# Fitting a nanobody to a bacterial sorting domain

A protein surface that mixes oily and polar groups poses a double problem: a binder must cover the hydrocarbon while replacing the hydrogen bonds that polar groups lose when water leaves. The site considered here, on a bacterial secretion system C-terminal sorting domain-containing protein, offered such a mixture across several strands and a loop. Every structure and outcome below was predicted by a model, and no binding was measured.

Target sequence: MITPNEFAISQNYPNPFNPTTVISFSLPVAGLVNLEVFNINGRNVGSAQDRPLRDGWMEAGQHNITFDGSDLPSGIYFARMTAEDYTQTQKLVLLK

Starting nanobody: EVQLVESGGGLVQAGGSLRLSCVASGIVSDSYVMAWYRQPPGNERDWVATIFEGDTFYADSVKGRFTVSRDNAKNTLYLQMNSLEPEDTATYYCWDMERDIWGQGTLVTVSS

Here is the predicted structure of the unmutated complex.
């Protein structure tokens, strides 16, 4: 098992996507992780409006979370990951 | 605590130009998603433009007329507004998506 050296969020794959993509991130230590997806209007659009895609304790290592855009219009979305003091955003391109 | 302060709004005639500024009290970098929104009188807040790393995105109603940019050395986000129309009249807000912080807004009034 390879434990990452640092927090990181990778470019989602596939991108552009239709209608699903995988958001990948790494945690060097176990801890609380928040992953939210926003539209360009700043509204949360995860699996339910106003809810994060992931919010909770995660073990150290490499993680993959599926984002399903089936109910969303084509466009630009942002995935924001927060863990400890780490915060990073990835651009997601939904092309139906 | 990071704060955003917009400025540069005012009264301008149709066809004119204004440049809005949004000064952050903390670090602003290319990795931060930042945006401009506007709230016309009596209406909801509408998206105007977004900047992330070298990419800029615009609402159709402002494309070709507005340009968003930032100067990381000055912790400042800009909105250059050209060919202004009365429909652009609104309070313009700066938004930092990374920190989920909004500025207080600056009023732009475009007279015909």
């Amino acid at each position: 098992m390879i434990t990452p050296n640092e927090f990181a969020i990778s470019q989602n794959y596939p991108n552009p996507f239709n209608p699903t993509t995988v958001i990948s991130f790494s945690l060097p230590v176990a801890g609380l992780v928040n992953l939210e997806v926003f539209n360009i209007n700043g509204r949360n659009v995860g699996s339910a409006q106003d809810r994060p895609l992931r919010d909770g304790w995660m073990e150290a290592g490499q993680h993959n979370i599926t984002f399903d855009g089936s109910d969303l219009p084509s466009g630009i979305y942002f995935a924001r990951m927060t863990a400890e003091d780490y915060t990073q955003t990835q651009k997601l391109v939904l092309l139906k | 605590e990071v704060q955003l302060v917009e400025s540069g709004g005012g009264l301008v005639q149709a066809g004119g130009s204004l440049r809005l500024s949004c000064v952050a009290s903390g670090i602003v970098s290319d990795s931060y998603v930042m945006a401009w929104y506007r709230q016309p009188p009596g209406n909801e807040r509408d998206w105007v433009a977004t900047i992330f790393e070298g990419d800029t995105f615009y609402a159709d109603s402002v494309k070709g007329r507005f340009t968003v940019s930032r100067d990381n050395a000055k912790n400042t986000l800009y909105l250059q507004m050209n060919s202004l129309e009365p429909e652009d009249t609104a309070t313009y807000y700066c938004w930092d998506m990374e920190r989920d912080i909004w500025g207080q807004g600056t009023l732009v009034t475009v007279s015909s």

Residues are numbered sequentially along each chain, without an antibody numbering scheme. Each round changed the running best nanobody and was judged against it.

## Round 1: F52Y and E98D

F52Y added a hydroxyl to a ring in CDR2, the second binding loop, while E98D shortened an acid in CDR3. The starting nanobody had no reliable placement on the target, so neither old residue had known contacts. The pair was disfavored by the calculation. Placement stayed uncertain, and the two effects could not be separated.

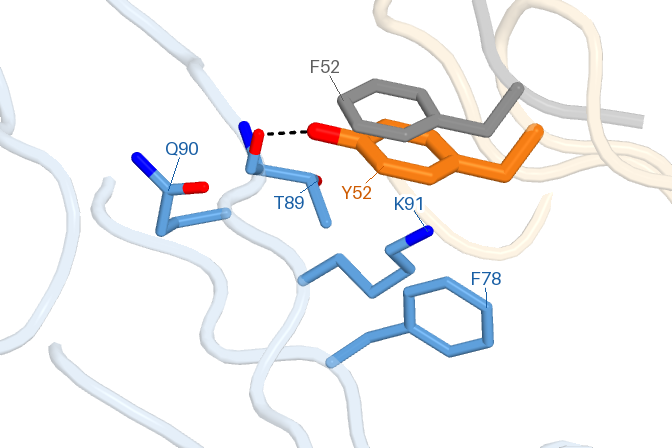
F52Y is shown near target F78, T89, Q90 and K91, with the old side chain gray, the new one orange and target residues blue. Throughout, dashed lines are the polar contacts of just the one model drawn; the text goes by what most predictions agree on, which may be fewer bonds.

## Round 2: F52W

Binder F52, its partners unknown, became the larger tryptophan. This was predicted to destabilize the complex. No dependable pose emerged to explain why.

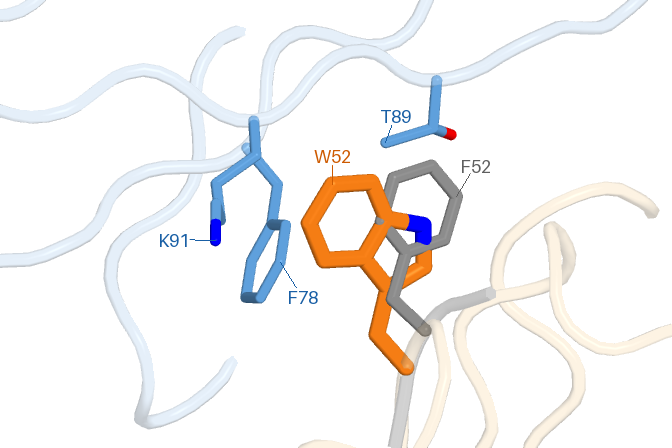
F52W is shown beside target F78, T89 and K91.

## Round 3: T50M

In CDR2, T50M exchanged a small hydroxyl-bearing residue, also without assigned contacts, for a flexible hydrophobic one. By the model, the variant was less likely to bind. Its position on the target remained unresolved.

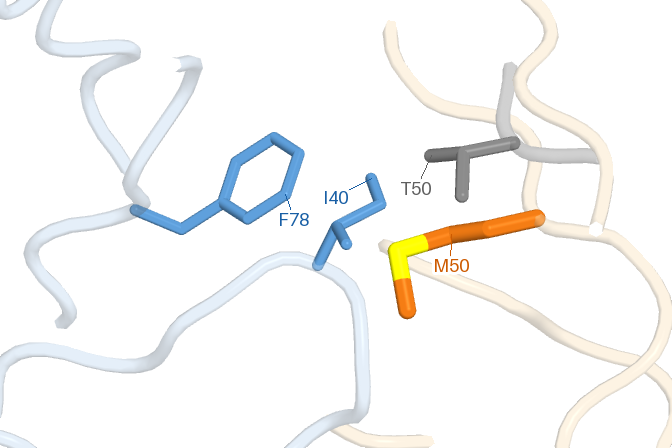
T50M is shown with target I40 and F78.

## Round 4: T50N

The same threonine became asparagine, keeping polarity but losing the branched shape. The calculation disfavored this change, again without settling on a pose.

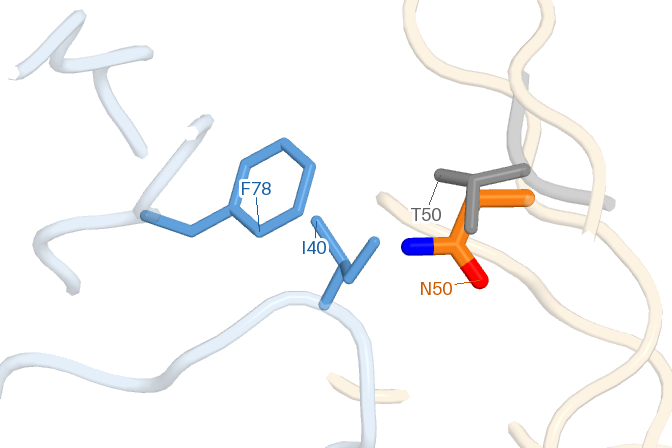
T50N is shown with target I40 and F78.

## Round 5: D55R

D55R reversed the charge of a CDR2 residue with no established partner. The reversal was expected to reduce affinity. No trustworthy contacts were available to account for it.

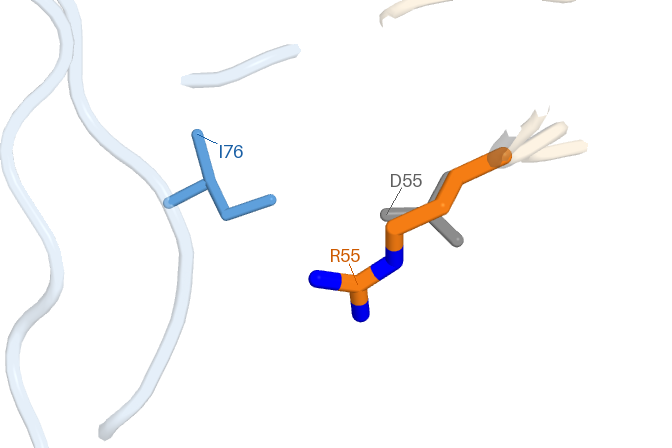
D55R is shown near target I76, with the old binder superimposed on the new pose.

## Round 6: F52S

Serine replaced binder F52, removing the ring altogether. The change was predicted to destabilize the complex, whose geometry remained in doubt.

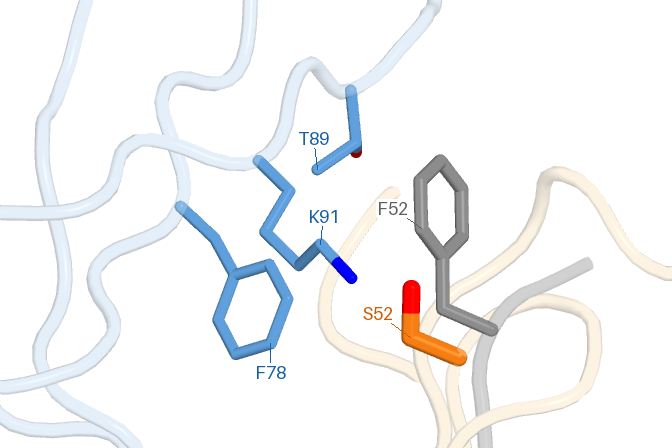
F52S is shown beside target F78, T89 and K91.

## Round 7: F57E

F57E put an acid in place of another CDR2 ring whose contacts were undetermined. The model rated binding less likely. Lost hydrophobic surface might have mattered, but no firm pose supported that guess.

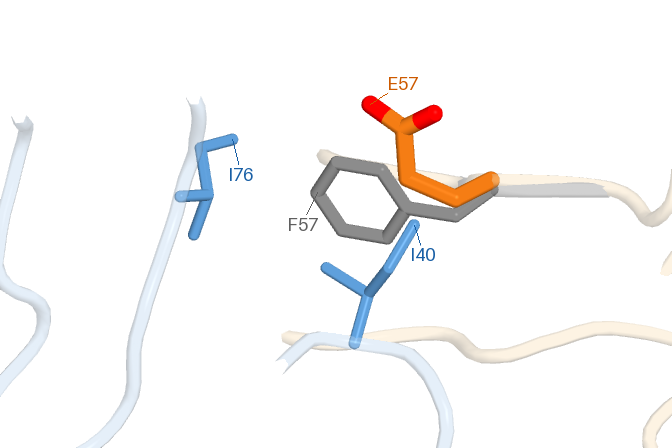
F57E is shown near target I40 and I76, with the old binder superimposed on the new pose.

## Round 8: F52K

Binder F52 became a flexible, positively charged lysine. The calculation disfavored it and gave no reliable placement. The starting sequence remained the running best.

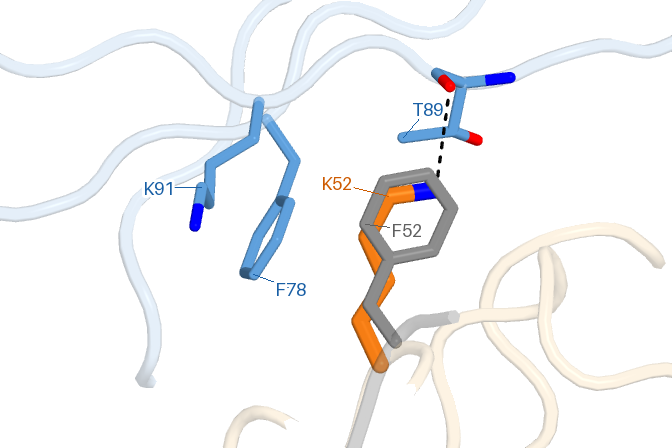
F52K is shown beside target F78, T89 and K91.

## Round 9: E98N

In CDR3, E98N replaced an acid with no assigned contacts by a shorter, neutral amide. This was predicted to stabilize the complex greatly, and it became the running best.

A defined pose appeared, with N98 resting against target R80 and T87 and hydrogen-bonding to T87 and T89. An amide can both donate and accept hydrogen bonds, and costs less to bury than a carboxylate, which probably suited these threonines.

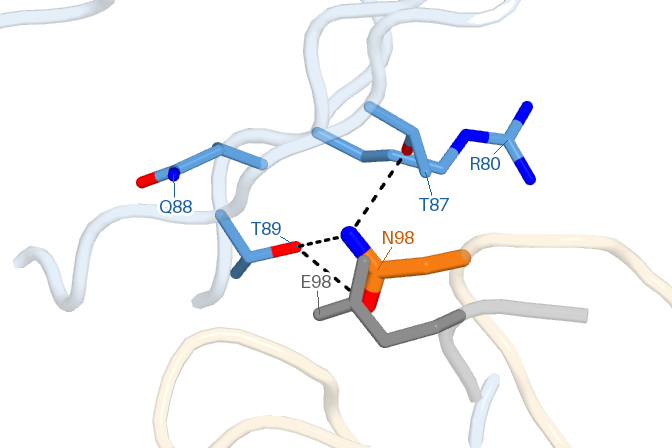
E98N is shown among target R80, T87, Q88 and T89.

## Round 10: Y32N

In CDR1, Y32 lay against target T87 and was changed to asparagine. The change was expected to reduce affinity and was dropped.

N32 made no persistent target contact. Binder N98 also lost its packing and hydrogen bond with T87, while contact with target F78 passed from binder T50 to M97. The tyrosine may therefore have helped seat the neighboring loop.

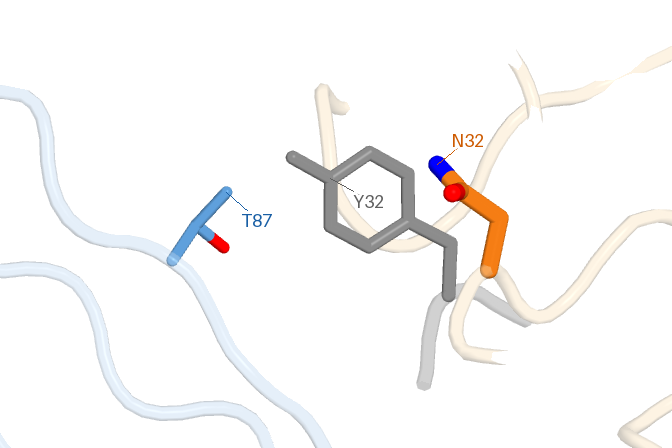
Y32N is shown beside target T87.

## Round 11: M97R

M97, in CDR3, touched target F38 and R80 and made a backbone hydrogen bond to R80. With arginine in its place, the nanobody was far more likely to bind, by the model, and M97R joined the running best.

R97 kept contact with F38, formed a salt bridge with target E36, lay against G42, and hydrogen-bonded to N44 and the G42 backbone. Binder N98 took over the backbone bond to R80, and V33 gained contact with F38, although T50 left F78. Arginine's hydrocarbon stem apparently did methionine's packing job while its charged tip reached new partners, outweighing any repulsion from nearby target R80.

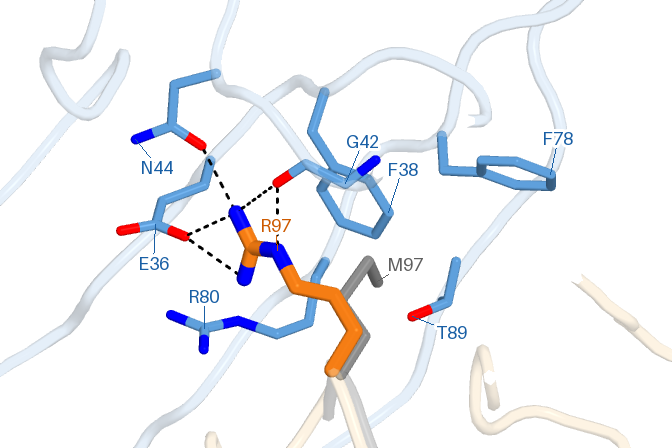
M97R is shown among target E36, F38, G42, N44, F78, R80 and T89.

## Round 12: N98Y

Binder N98, which lay against target R80, bonded to it through the backbone and hydrogen-bonded to T87 and T89, became tyrosine. The calculation strongly disfavored the change.

Y98 kept the backbone bond and touched T87 but lost both threonine hydrogen bonds. CDR1 suffered too: S31 lost its bonds to target Q88 and T89, and Y32 left T87. The ring was probably too bulky for this space.

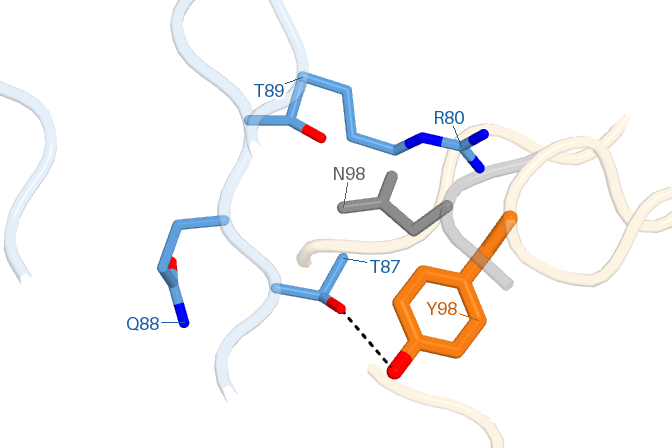
N98Y is shown among target R80, T87, Q88 and T89.

## Round 13: V33A

V33, in CDR1, nestled against target F38, F78 and T89 before being trimmed to alanine. The trimming was predicted to destabilize the complex severely.

The model could no longer place the nanobody reliably. Removing just two carbons had likely left a gap at the hydrophobic center of the interface.

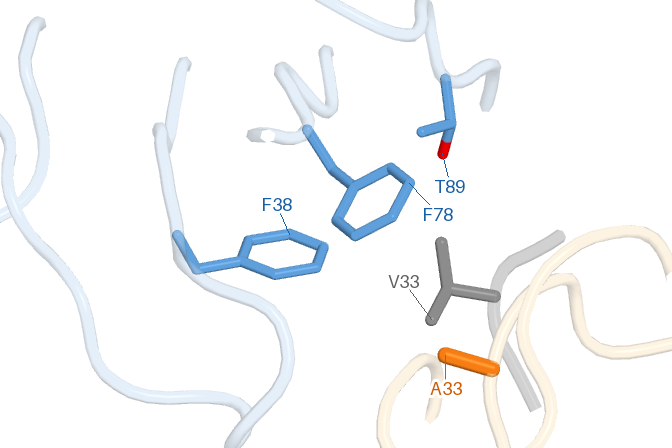
V33A is shown with target F38, F78 and T89.

## Round 14: S31K and W95Y

In CDR1, S31 hydrogen-bonded to target Q88 and paired backbone to backbone with T89; it became lysine. In CDR3, W95 touched target G42 and became tyrosine. Together, the changes were expected to enhance affinity, and both entered the running best.

K31 kept the backbone pairing and lay along Q88 instead of hydrogen-bonding to it. Y95 had no lasting target contact, while R97 gained a backbone bond to target R80. Better packing in CDR1 or a resettled CDR3 could have been responsible, as neither change was tested alone.

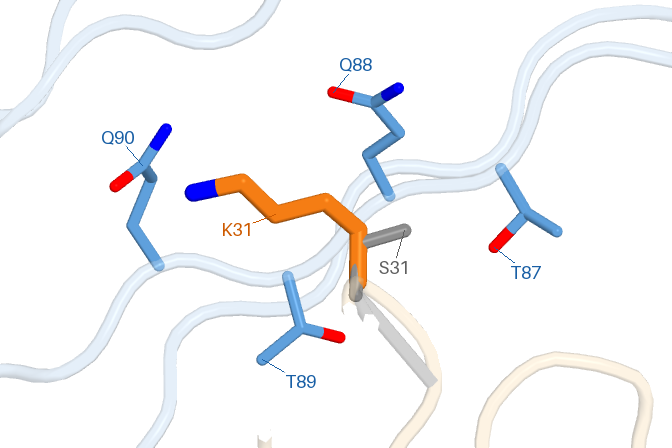
S31K is shown beside target T87, Q88, T89 and Q90.

## Round 15: K31H and Y32E

Binder K31, lying along target Q88 and backbone-paired with T89, became histidine, while Y32, against T87, became glutamate. This combination was less likely to bind, by the model, and was set aside.

Both new residues preserved those contacts. However, binder R97 lost its salt bridge to target E36 and its hydrogen bond to N44, moving away from R80 and against G42. That indirect loss may have explained the result, though it could not be assigned to either change.

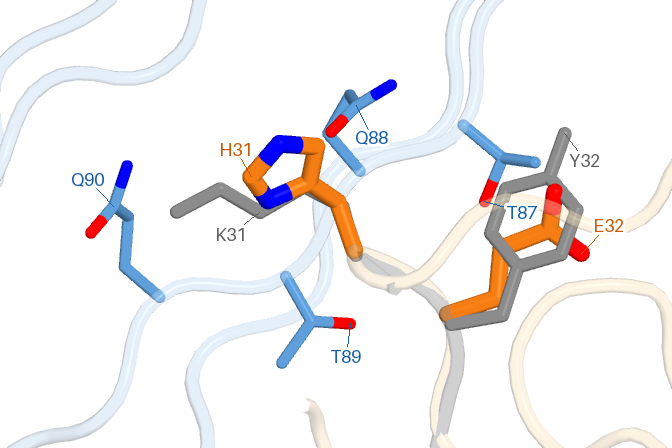
K31H and Y32E are shown beside target T87, Q88, T89 and Q90.

## Round 16: Y32K and F57W

Binder Y32, against target T87, became lysine, and F57, covering target I40, I76 and F78, became tryptophan. The calculation disfavored the pair.

K32 only grazed T87, whereas W57 kept the old contacts and added target K91. R97 again shifted toward G42 and lost its links to E36 and N44. The added ring contact seemingly failed to repay these losses, but the individual effects remained unknown.

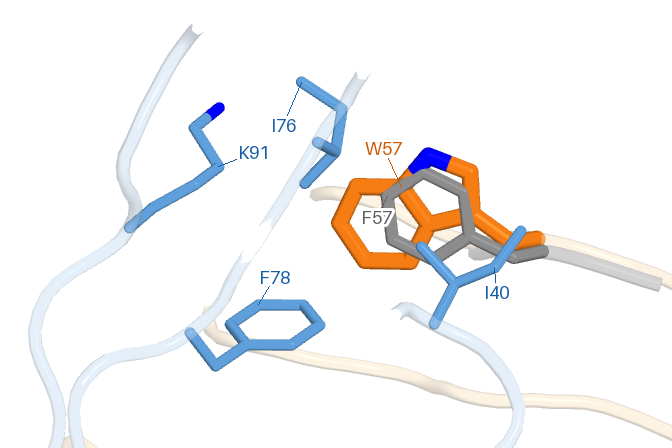
F57W is shown with target I40, I76, F78 and K91.

## The resulting design

The overall best came from round 14 and carried S31K, W95Y, M97R and E98N. It had a confidently modelled interface and was predicted to be far more likely to bind than the start.

Final nanobody: EVQLVESGGGLVQAGGSLRLSCVASGIVSDKYVMAWYRQPPGNERDWVATIFEGDTFYADSVKGRFTVSRDNAKNTLYLQMNSLEPEDTATYYCYDRNRDIWGQGTLVTVSS

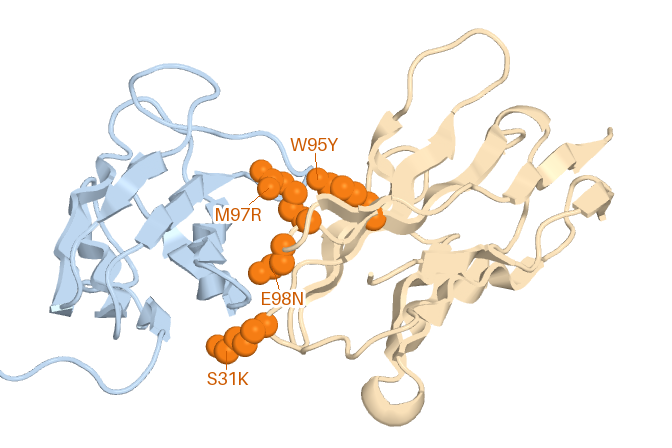
The final complex is shown with the target pale blue, the binder pale orange and side chains differing from the start as orange spheres.

## What this target wants

The predictions favored a filled hydrophobic center: binder V33 against target F38 and F78, F52 against F78, T89 and K91, and F57 over I40, I76 and F78. Around it, they favored a compact neutral amide at binder position 98 for target T87 and T89, and arginine at 97 to reach E36 and N44.

In the final model, binder K31 paired with the target's T89 backbone, Y32 covered T87 alongside R99, and D55 formed a salt bridge with target K91. Binder Y37 and T50 hydrogen-bonded to the backbone of target N41 and I40, respectively, while framework W47 lay against both.

The calculations argued against shrinking binder V33, placing an acid or bulky ring at 98, and replacing Y32, although two of its three replacements came with other changes. They also favored leaving T50, F52, D55 and F57 alone, with the caveat that most of those tests preceded any reliable pose.